Substitutions in a minibinder against UPF0225 protein F9K25_04390

The target is UPF0225 protein F9K25_04390, from Pseudomonadota.

Target sequence: MNAGSACPCDLGKAYAACCGPYLDHAQRPATAEALMRSRYSGYVLARKDYLLRTWHESTRPGALDLNDAGTVRWLGLKILRTEAGGPDDARGVVEFVARYKVGGKAHRLHETSRFVREGGQWFYLDGA

Starting binder sequence: RSRREIRDAALEEFMERLRELGASEEAVKAFYILFDFGAGYSSVEKMEEFFERFVYEHLILSLQ

The two are predicted to dock like this:
């Protein structure tokens, strides 16, 4: 992803000023929302290692095969609400809609995701 | 069984059920990616709800 490209997570920022530091430069998201946005960008860009290392170990899948990830074309992300998930919180909830296309047909994924902060780092836990 | 083991077994079962319903390999791969995106649903009931919605949206409505 070029540094000047729009970030996939749809905040209206360049990638380098949004999710790039997390995906490319080992910076840690300070909030659950920032982690959620960066993980969405990780799926768009097929960043398997980033997704696995930000996954809570209790729920991390045994394998993550992102070969042929282009089968799902991500079209955008909208955060609908958050509960907690601030820099000093231990838990966070993010409700969102991700739009995607498969076989030329557009679809929506409406999810509510839970996050936990351990050792000063946010992790994705599961879908509620 | 661990949450990972429950999730992994459910995923394999759902993919097989999709093939039995006549889903293309493209649709099965899409399911894998989307289930992974929402991976670790808090319960088997939520996993089943996602599966049923996927079937409706991708196998039934996609014909329209």

All structures and outcomes here are computed, from assessing the interfaces of predicted complexes, and none is measured.

Variant 1. The binder receives R3L, E26Y and H58S. Its R3 forms a salt bridge with target D126, E26 grazes target T71 and G103, and H58 hydrogen-bonds to target Y100 while resting against V102 and H107. Scoring places the variant's predicted binding below that of the starting design, which remains the parent (the best design so far). L3 meets target T59, Y26 adds nothing, and S58 only brushes target H107. Losing the salt bridge or the histidine's contacts could explain the drop.

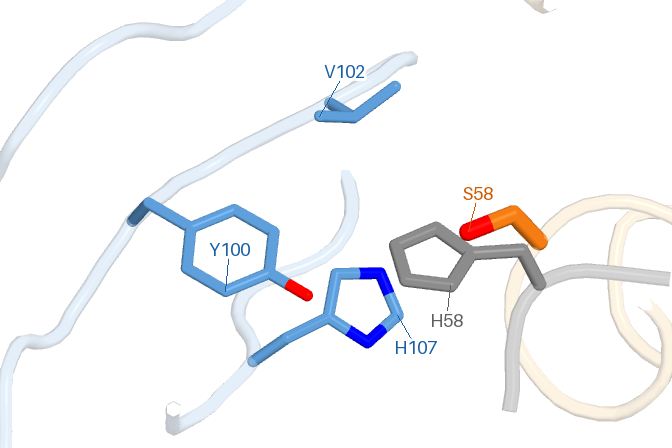
H58S beside target Y100, V102 and H107, with the old side chain in gray, the new one in orange and target residues in blue. Here and below, any dashes link polar atoms that lie close in one sampled model; the text counts only contacts that most of the models share.

Variant 2. F37M changes a residue of the binder's second helix that sits among target M36, Y40, Y43, W74, F96, A98 and L109. Upon this substitution, the complex is predicted to form about as readily, and the parent stays. M37 keeps the aromatic neighbors and L109 but loses target M36 and A98. This largely nonpolar pocket apparently accepts a flexible hydrophobic chain in place of a ring.

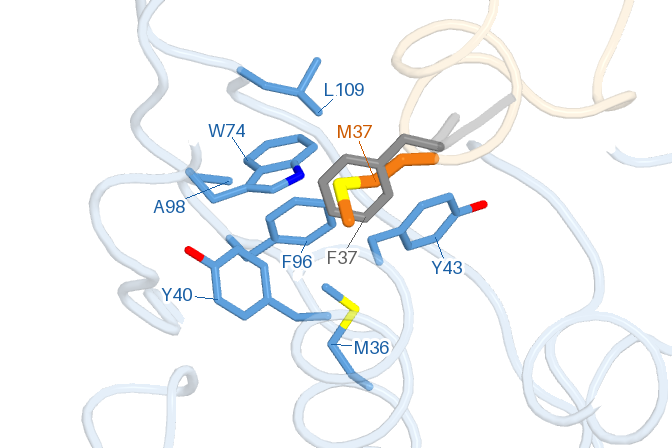
F37M among target M36, Y40, Y43, W74, F96, A98 and L109.

Variant 3. Y32V replaces a second-helix tyrosine that lies against target D65 and hydrogen-bonds to its backbone. Taken on its own, Y32V appears to favor binding in the prediction, and this variant becomes the parent. V32 hardly reaches D65, but binder Y41 gains contact with target W55 and Y124 and a backbone hydrogen bond with G127. The smaller side chain may let the binder settle differently, trading a local bond for a better fit elsewhere.

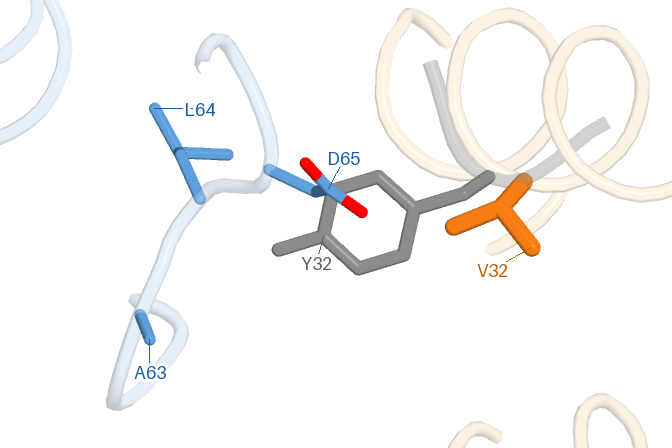
Y32V beside target A63, L64 and D65.

Variant 4. E26R, G38A and G40P come together. Binder E26 rests on target V102, G38 skims target E111 and Y124, and G40, in the loop after the second helix, has no stable partner. Scoring puts predicted binding level with the parent, which is kept. R26 adds target G103, A38 meets E111 and makes a backbone hydrogen bond with G127, and P40 stays free. Binder R3 loses its salt bridge to target D126, so gains and losses may cancel.

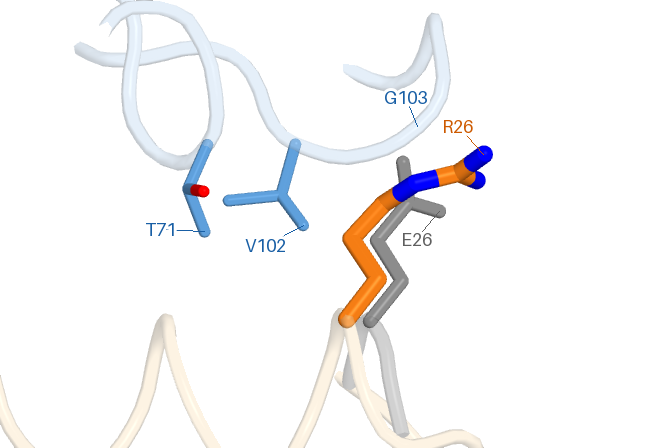
E26R near target T71, V102 and G103.

Variant 5. S42R alters a loop serine that lies against target G127. With this substitution, the complex is predicted to form less readily, so the parent stands. R42 reaches target D126 but also R114, which shares its positive charge. Binder Y41 loses target Y124 and its backbone bond with G127. In this setting, charge repulsion or a displaced loop may outweigh the new contact.

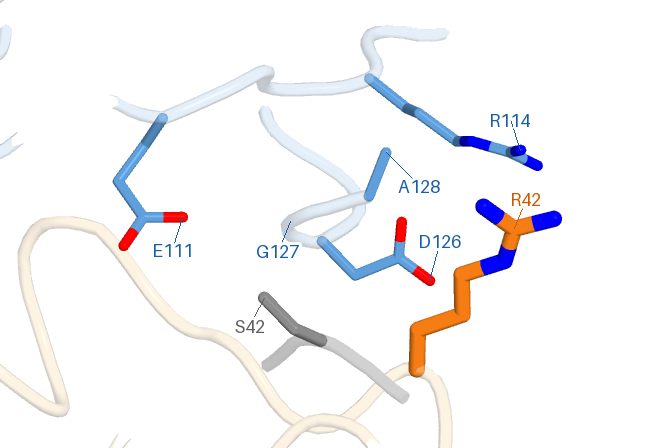
S42R near target E111, R114, D126, G127 and A128.

Variant 6. G40P is tested alone, at the loop glycine that lacks a lasting target contact. By itself it appears binding-neutral in the model and is not adopted. P40 touches target G127 and A128, while binder Y41 leaves target W55 and Y124. Proline restricts the backbone, and the loop seems to tolerate that by exchanging contacts.

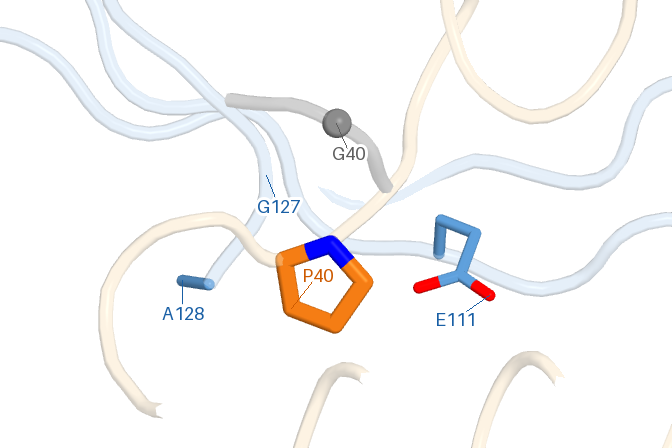
G40P near target E111, G127 and A128, with the old binder laid onto the new pose.

Variant 7. The substitutions are E26G, D36V and Y41S. Binder E26 touches target V102, D36 contacts target L64 and makes a backbone hydrogen bond to Y43, and Y41 spans target W55, P61, Y124 and D126. Scoring places predicted binding below the parent, which is retained. V36 finds target Y43, W55 and L64, but G26 and S41 make only faint contacts. Removing the tyrosine's broad surface is a plausible cost, as is putting a glycine in a helix.

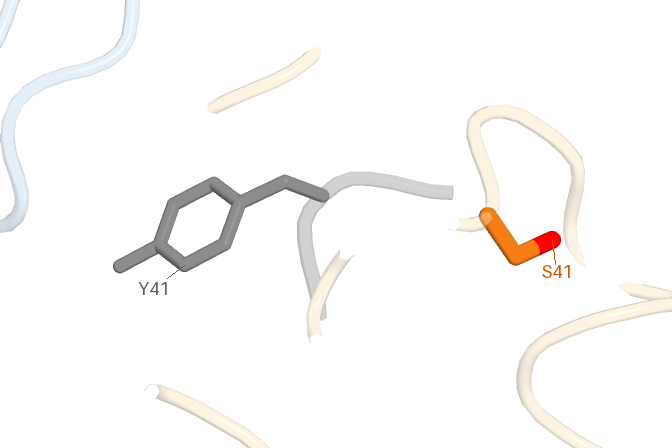
Y41S with the old binder laid onto the new pose, with no target residue close enough to be drawn.

Variant 8. This variant combines A30M, A39V and E57D. Binder A30 sits against target V102, while A39 grazes target E111 and E57 grazes H107 and R108. After these substitutions, the complex is predicted to form far less readily, and the parent is unchanged. M30 reaches target T71 as well as V102, V39 and D57 remain peripheral, and binder E26 and K29 lose their hold on V102 and T71, respectively. These modest shifts do not explain so large a drop.

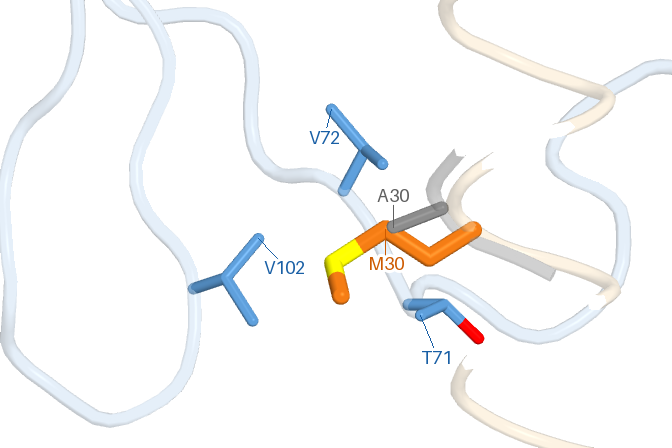
A30M beside target T71, V72 and V102.

Variant 9. K29R, I33N and S42Q are made together. Binder K29 forms salt bridges with target D65 and D68, I33 rests on target V72, and S42 on G127. As a group, they appear to disfavor binding strongly in the prediction and are dropped. R29 keeps target T71 without the salt bridges, N33 and Q42 keep their neighbors, and binder Y41 loses its bond with target G127. A polar amide probably suits V72 poorly, though the blame cannot be assigned to it alone.

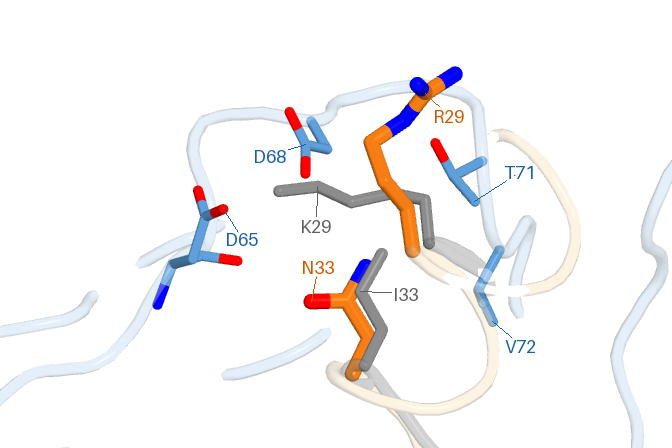
I33N and K29R near target D65, D68, T71 and V72.

Variant 10. L34F, F37V and Y41L alter the binder leucine against target V72, W74 and Y100, the phenylalanine in the aromatic pocket, and the tyrosine beside target W55 and Y124. Scoring ranks predicted binding far below the parent, which stays. The model cannot place this binder reliably, so its new contacts are unknown. Enlarging residue 34 while shrinking residue 37 may spoil the fit of the helix.

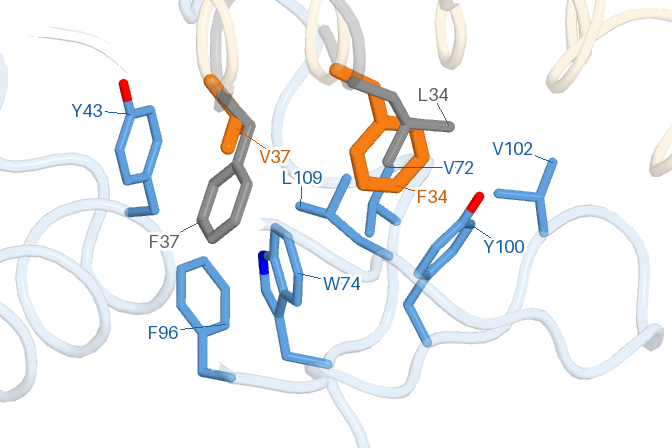
F37V and L34F with target Y43, V72, W74, F96, Y100, V102 and L109.

Variant 11. L34Y and F37Y change the same hydrophobic pair, which faces target W74 and its neighbors, and K46F changes a lysine that skims target A128. Upon these substitutions, the complex is predicted to form far less readily, and the parent holds. Again the binder's placement is too uncertain to read contacts from. Extra bulk and hydroxyl groups on a nonpolar face are possible causes.

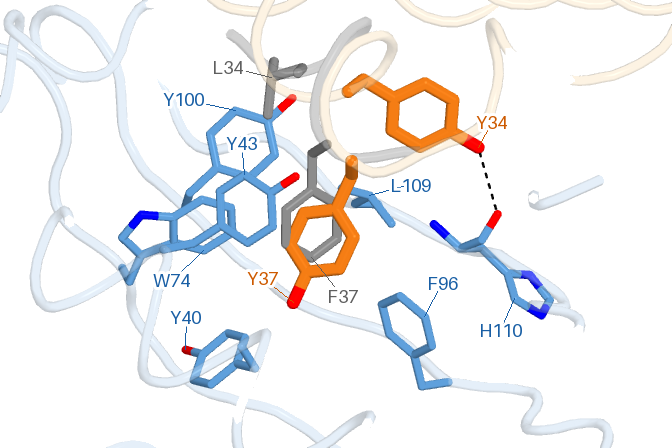
F37Y and L34Y with target Y40, Y43, W74, F96, Y100, L109 and H110.

Variant 12. D36H joins G40P and S42R. Binder D36 contacts target Y43 and L64, G40 has no regular partner, and S42 touches target G127. Taken together, they appear to favor binding in the model, and all pass into the new parent. H36 lies against target P61 and L64, P40 is free, and R42 meets target R114 and D126. Binder R7 gains a hydrogen bond to the backbone of target T59, and binder R53 a salt bridge with target E111. A ring may suit P61 and L64 better than a carboxylate does. Since G40P alone is neutral and S42R alone unfavorable, D36H is a tempting explanation, but the substitutions could also depend on one another.

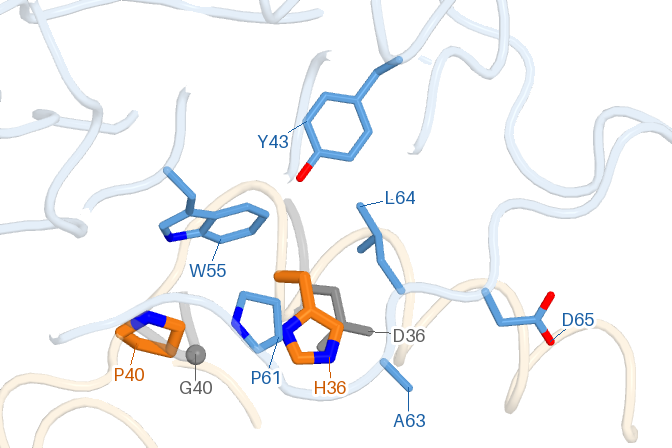
D36H and G40P with target Y43, W55, P61, A63, L64 and D65.

Variant 13. The substitutions are F37Y, R53Y and L61V. Binder F37 fills the aromatic pocket, R53 pairs with target E111, and L61 brushes target K105. Scoring places predicted binding far below the parent, so none is kept. Y37 retains the pocket contacts, Y53 trades the salt bridge for a hydrogen bond to the backbone of target R108, and V61 stays marginal. Burying a hydroxyl could be costly, which would also fit variant 11, but the lost charge pair may contribute.

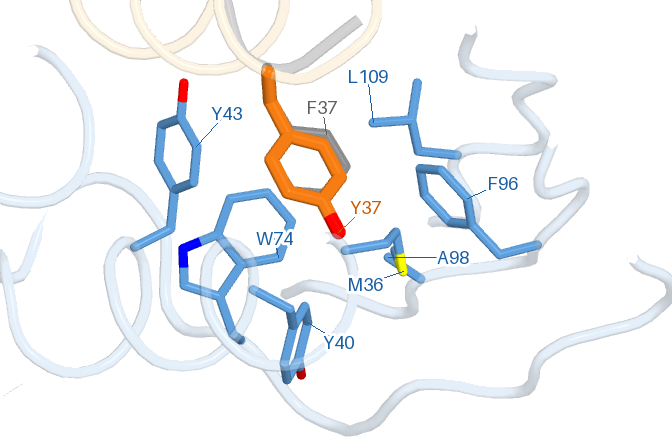
F37Y among target M36, Y40, Y43, W74, F96, A98 and L109.

Variant 14. E26R, K29R and G38A all fall in the second helix. In this parent, binder E26 and K29 only graze target T71, and G38 is just within reach of target E111, Y124 and G127. With these substitutions, the complex is predicted to form more readily, making this the new parent. R26 remains peripheral, R29 forms a salt bridge with target D68, and A38 rests against E111. Binder I33 gains target L66, and binder H58 gains V102. The charge pair and alanine's preference for helices may both help. Each substitution appeared earlier in a neutral or unfavorable variant, so context seems to matter.

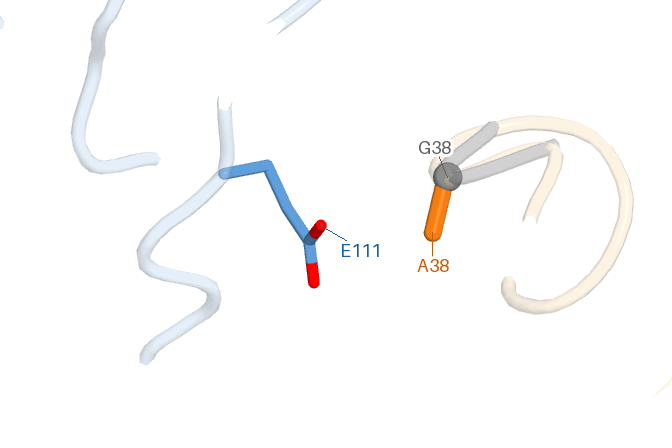
G38A beside target E111.

Variant 15. S62A changes a serine near the binder's C-terminus that just reaches target K105. On its own, it appears binding-neutral in the prediction, and the parent stays. A62 makes the same faint contact, suggesting that the hydroxyl contributes little.

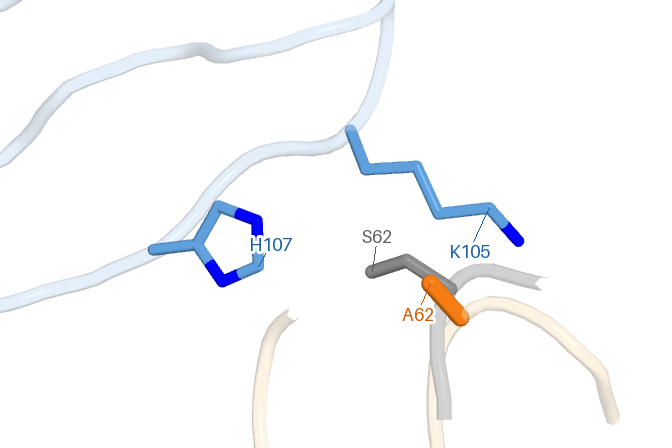
S62A near target K105 and H107.

Variant 16. R7F, A38M and L61M are combined. Binder R7 hydrogen-bonds to the backbone of target T59 and R60, A38 touches target E111, and L61 makes a backbone hydrogen bond to target K105. Scoring puts predicted binding far below the parent, which is kept. F7 and M61 lose those bonds. M38 adds target L109 and a backbone bond to Y124, but binder I33, A39 and Y41 lose target L66, D126 and W55, respectively. Phenylalanine cannot replace arginine's hydrogen-bond donors, and methionine at 38 may nudge the helix aside.

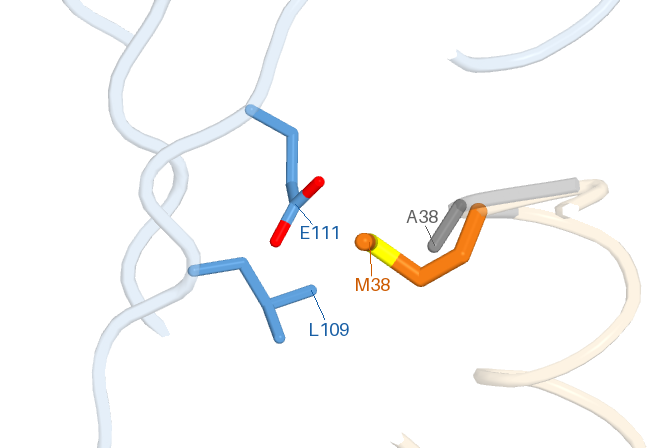
A38M beside target L109 and E111.

Variant 17. I33M, A38K and R42E change binder residues that touch, in turn, target L66 and V72, target E111, and target R114, D126 and A128. Upon these substitutions, the complex is predicted to form far less readily, and the parent remains. M33 trades L66 for target W74, which binder L34 loses. K38 forms a salt bridge with E111, while E42 only brushes A128. As in variant 16, a long residue at 38 accompanies lost contacts at binder A39 and Y41, hinting at crowding that a new salt bridge cannot offset.

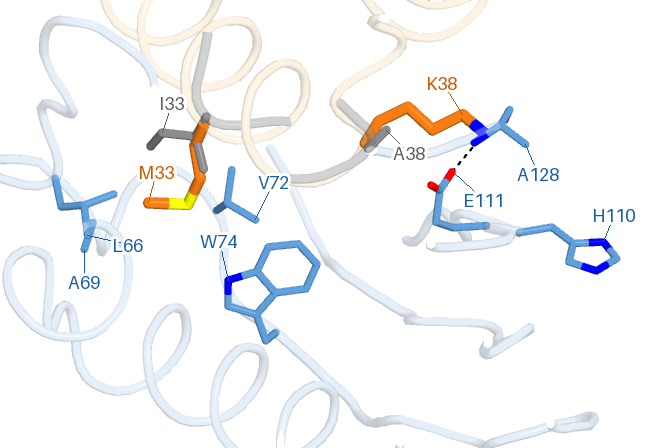
I33M and A38K with target L66, A69, V72, W74, H110, E111 and A128.

The best design overall is variant 14, which carries E26R, K29R, Y32V, D36H, G38A, G40P and S42R. Its interface is modelled with confidence, and its predicted binding is far better than that of the starting design.

Final binder sequence: RSRREIRDAALEEFMERLRELGASERAVRAFVILFHFAAPYRSVEKMEEFFERFVYEHLILSLQ

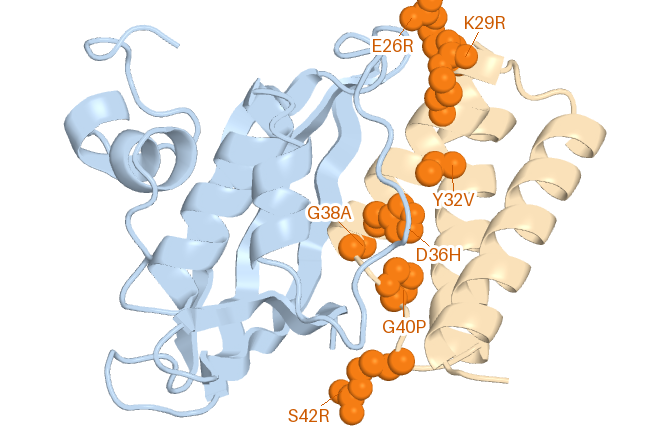
The whole final complex, with the target in pale blue, the binder in pale orange and side chains that differ from the start as orange spheres.

The predictions favor a binder whose second helix presents a hydrophobic face. Position 37 takes phenylalanine or methionine in the pocket lined by target Y40, Y43, W74, F96 and L109. Binder I33 and L34 supply aliphatic chains for the patch of target L66, V72, W74 and Y100. Small residues are favored around them, with valine at 32 and alanine at 30 and 38, along with histidine at 36 against target P61 and L64.

In the following loop, the favored design bonds the backbone of A39 to target G127 and lays the ring of Y41 on target W55. Arginine at 42 is acceptable only in context. Polar contacts complete the interface: binder R7 with the backbone of target T59 and R60, binder R29 with target D68, and binder H58 with target Y100.

The predictions argue against tyrosine or valine at 37, aromatic residues at 34, asparagine at 33, long chains at 38, and removing the side-chain contacts of R7, Y41 or H58. Each of these warnings comes from variants with several substitutions, so it marks a suspect and falls short of proving a cause.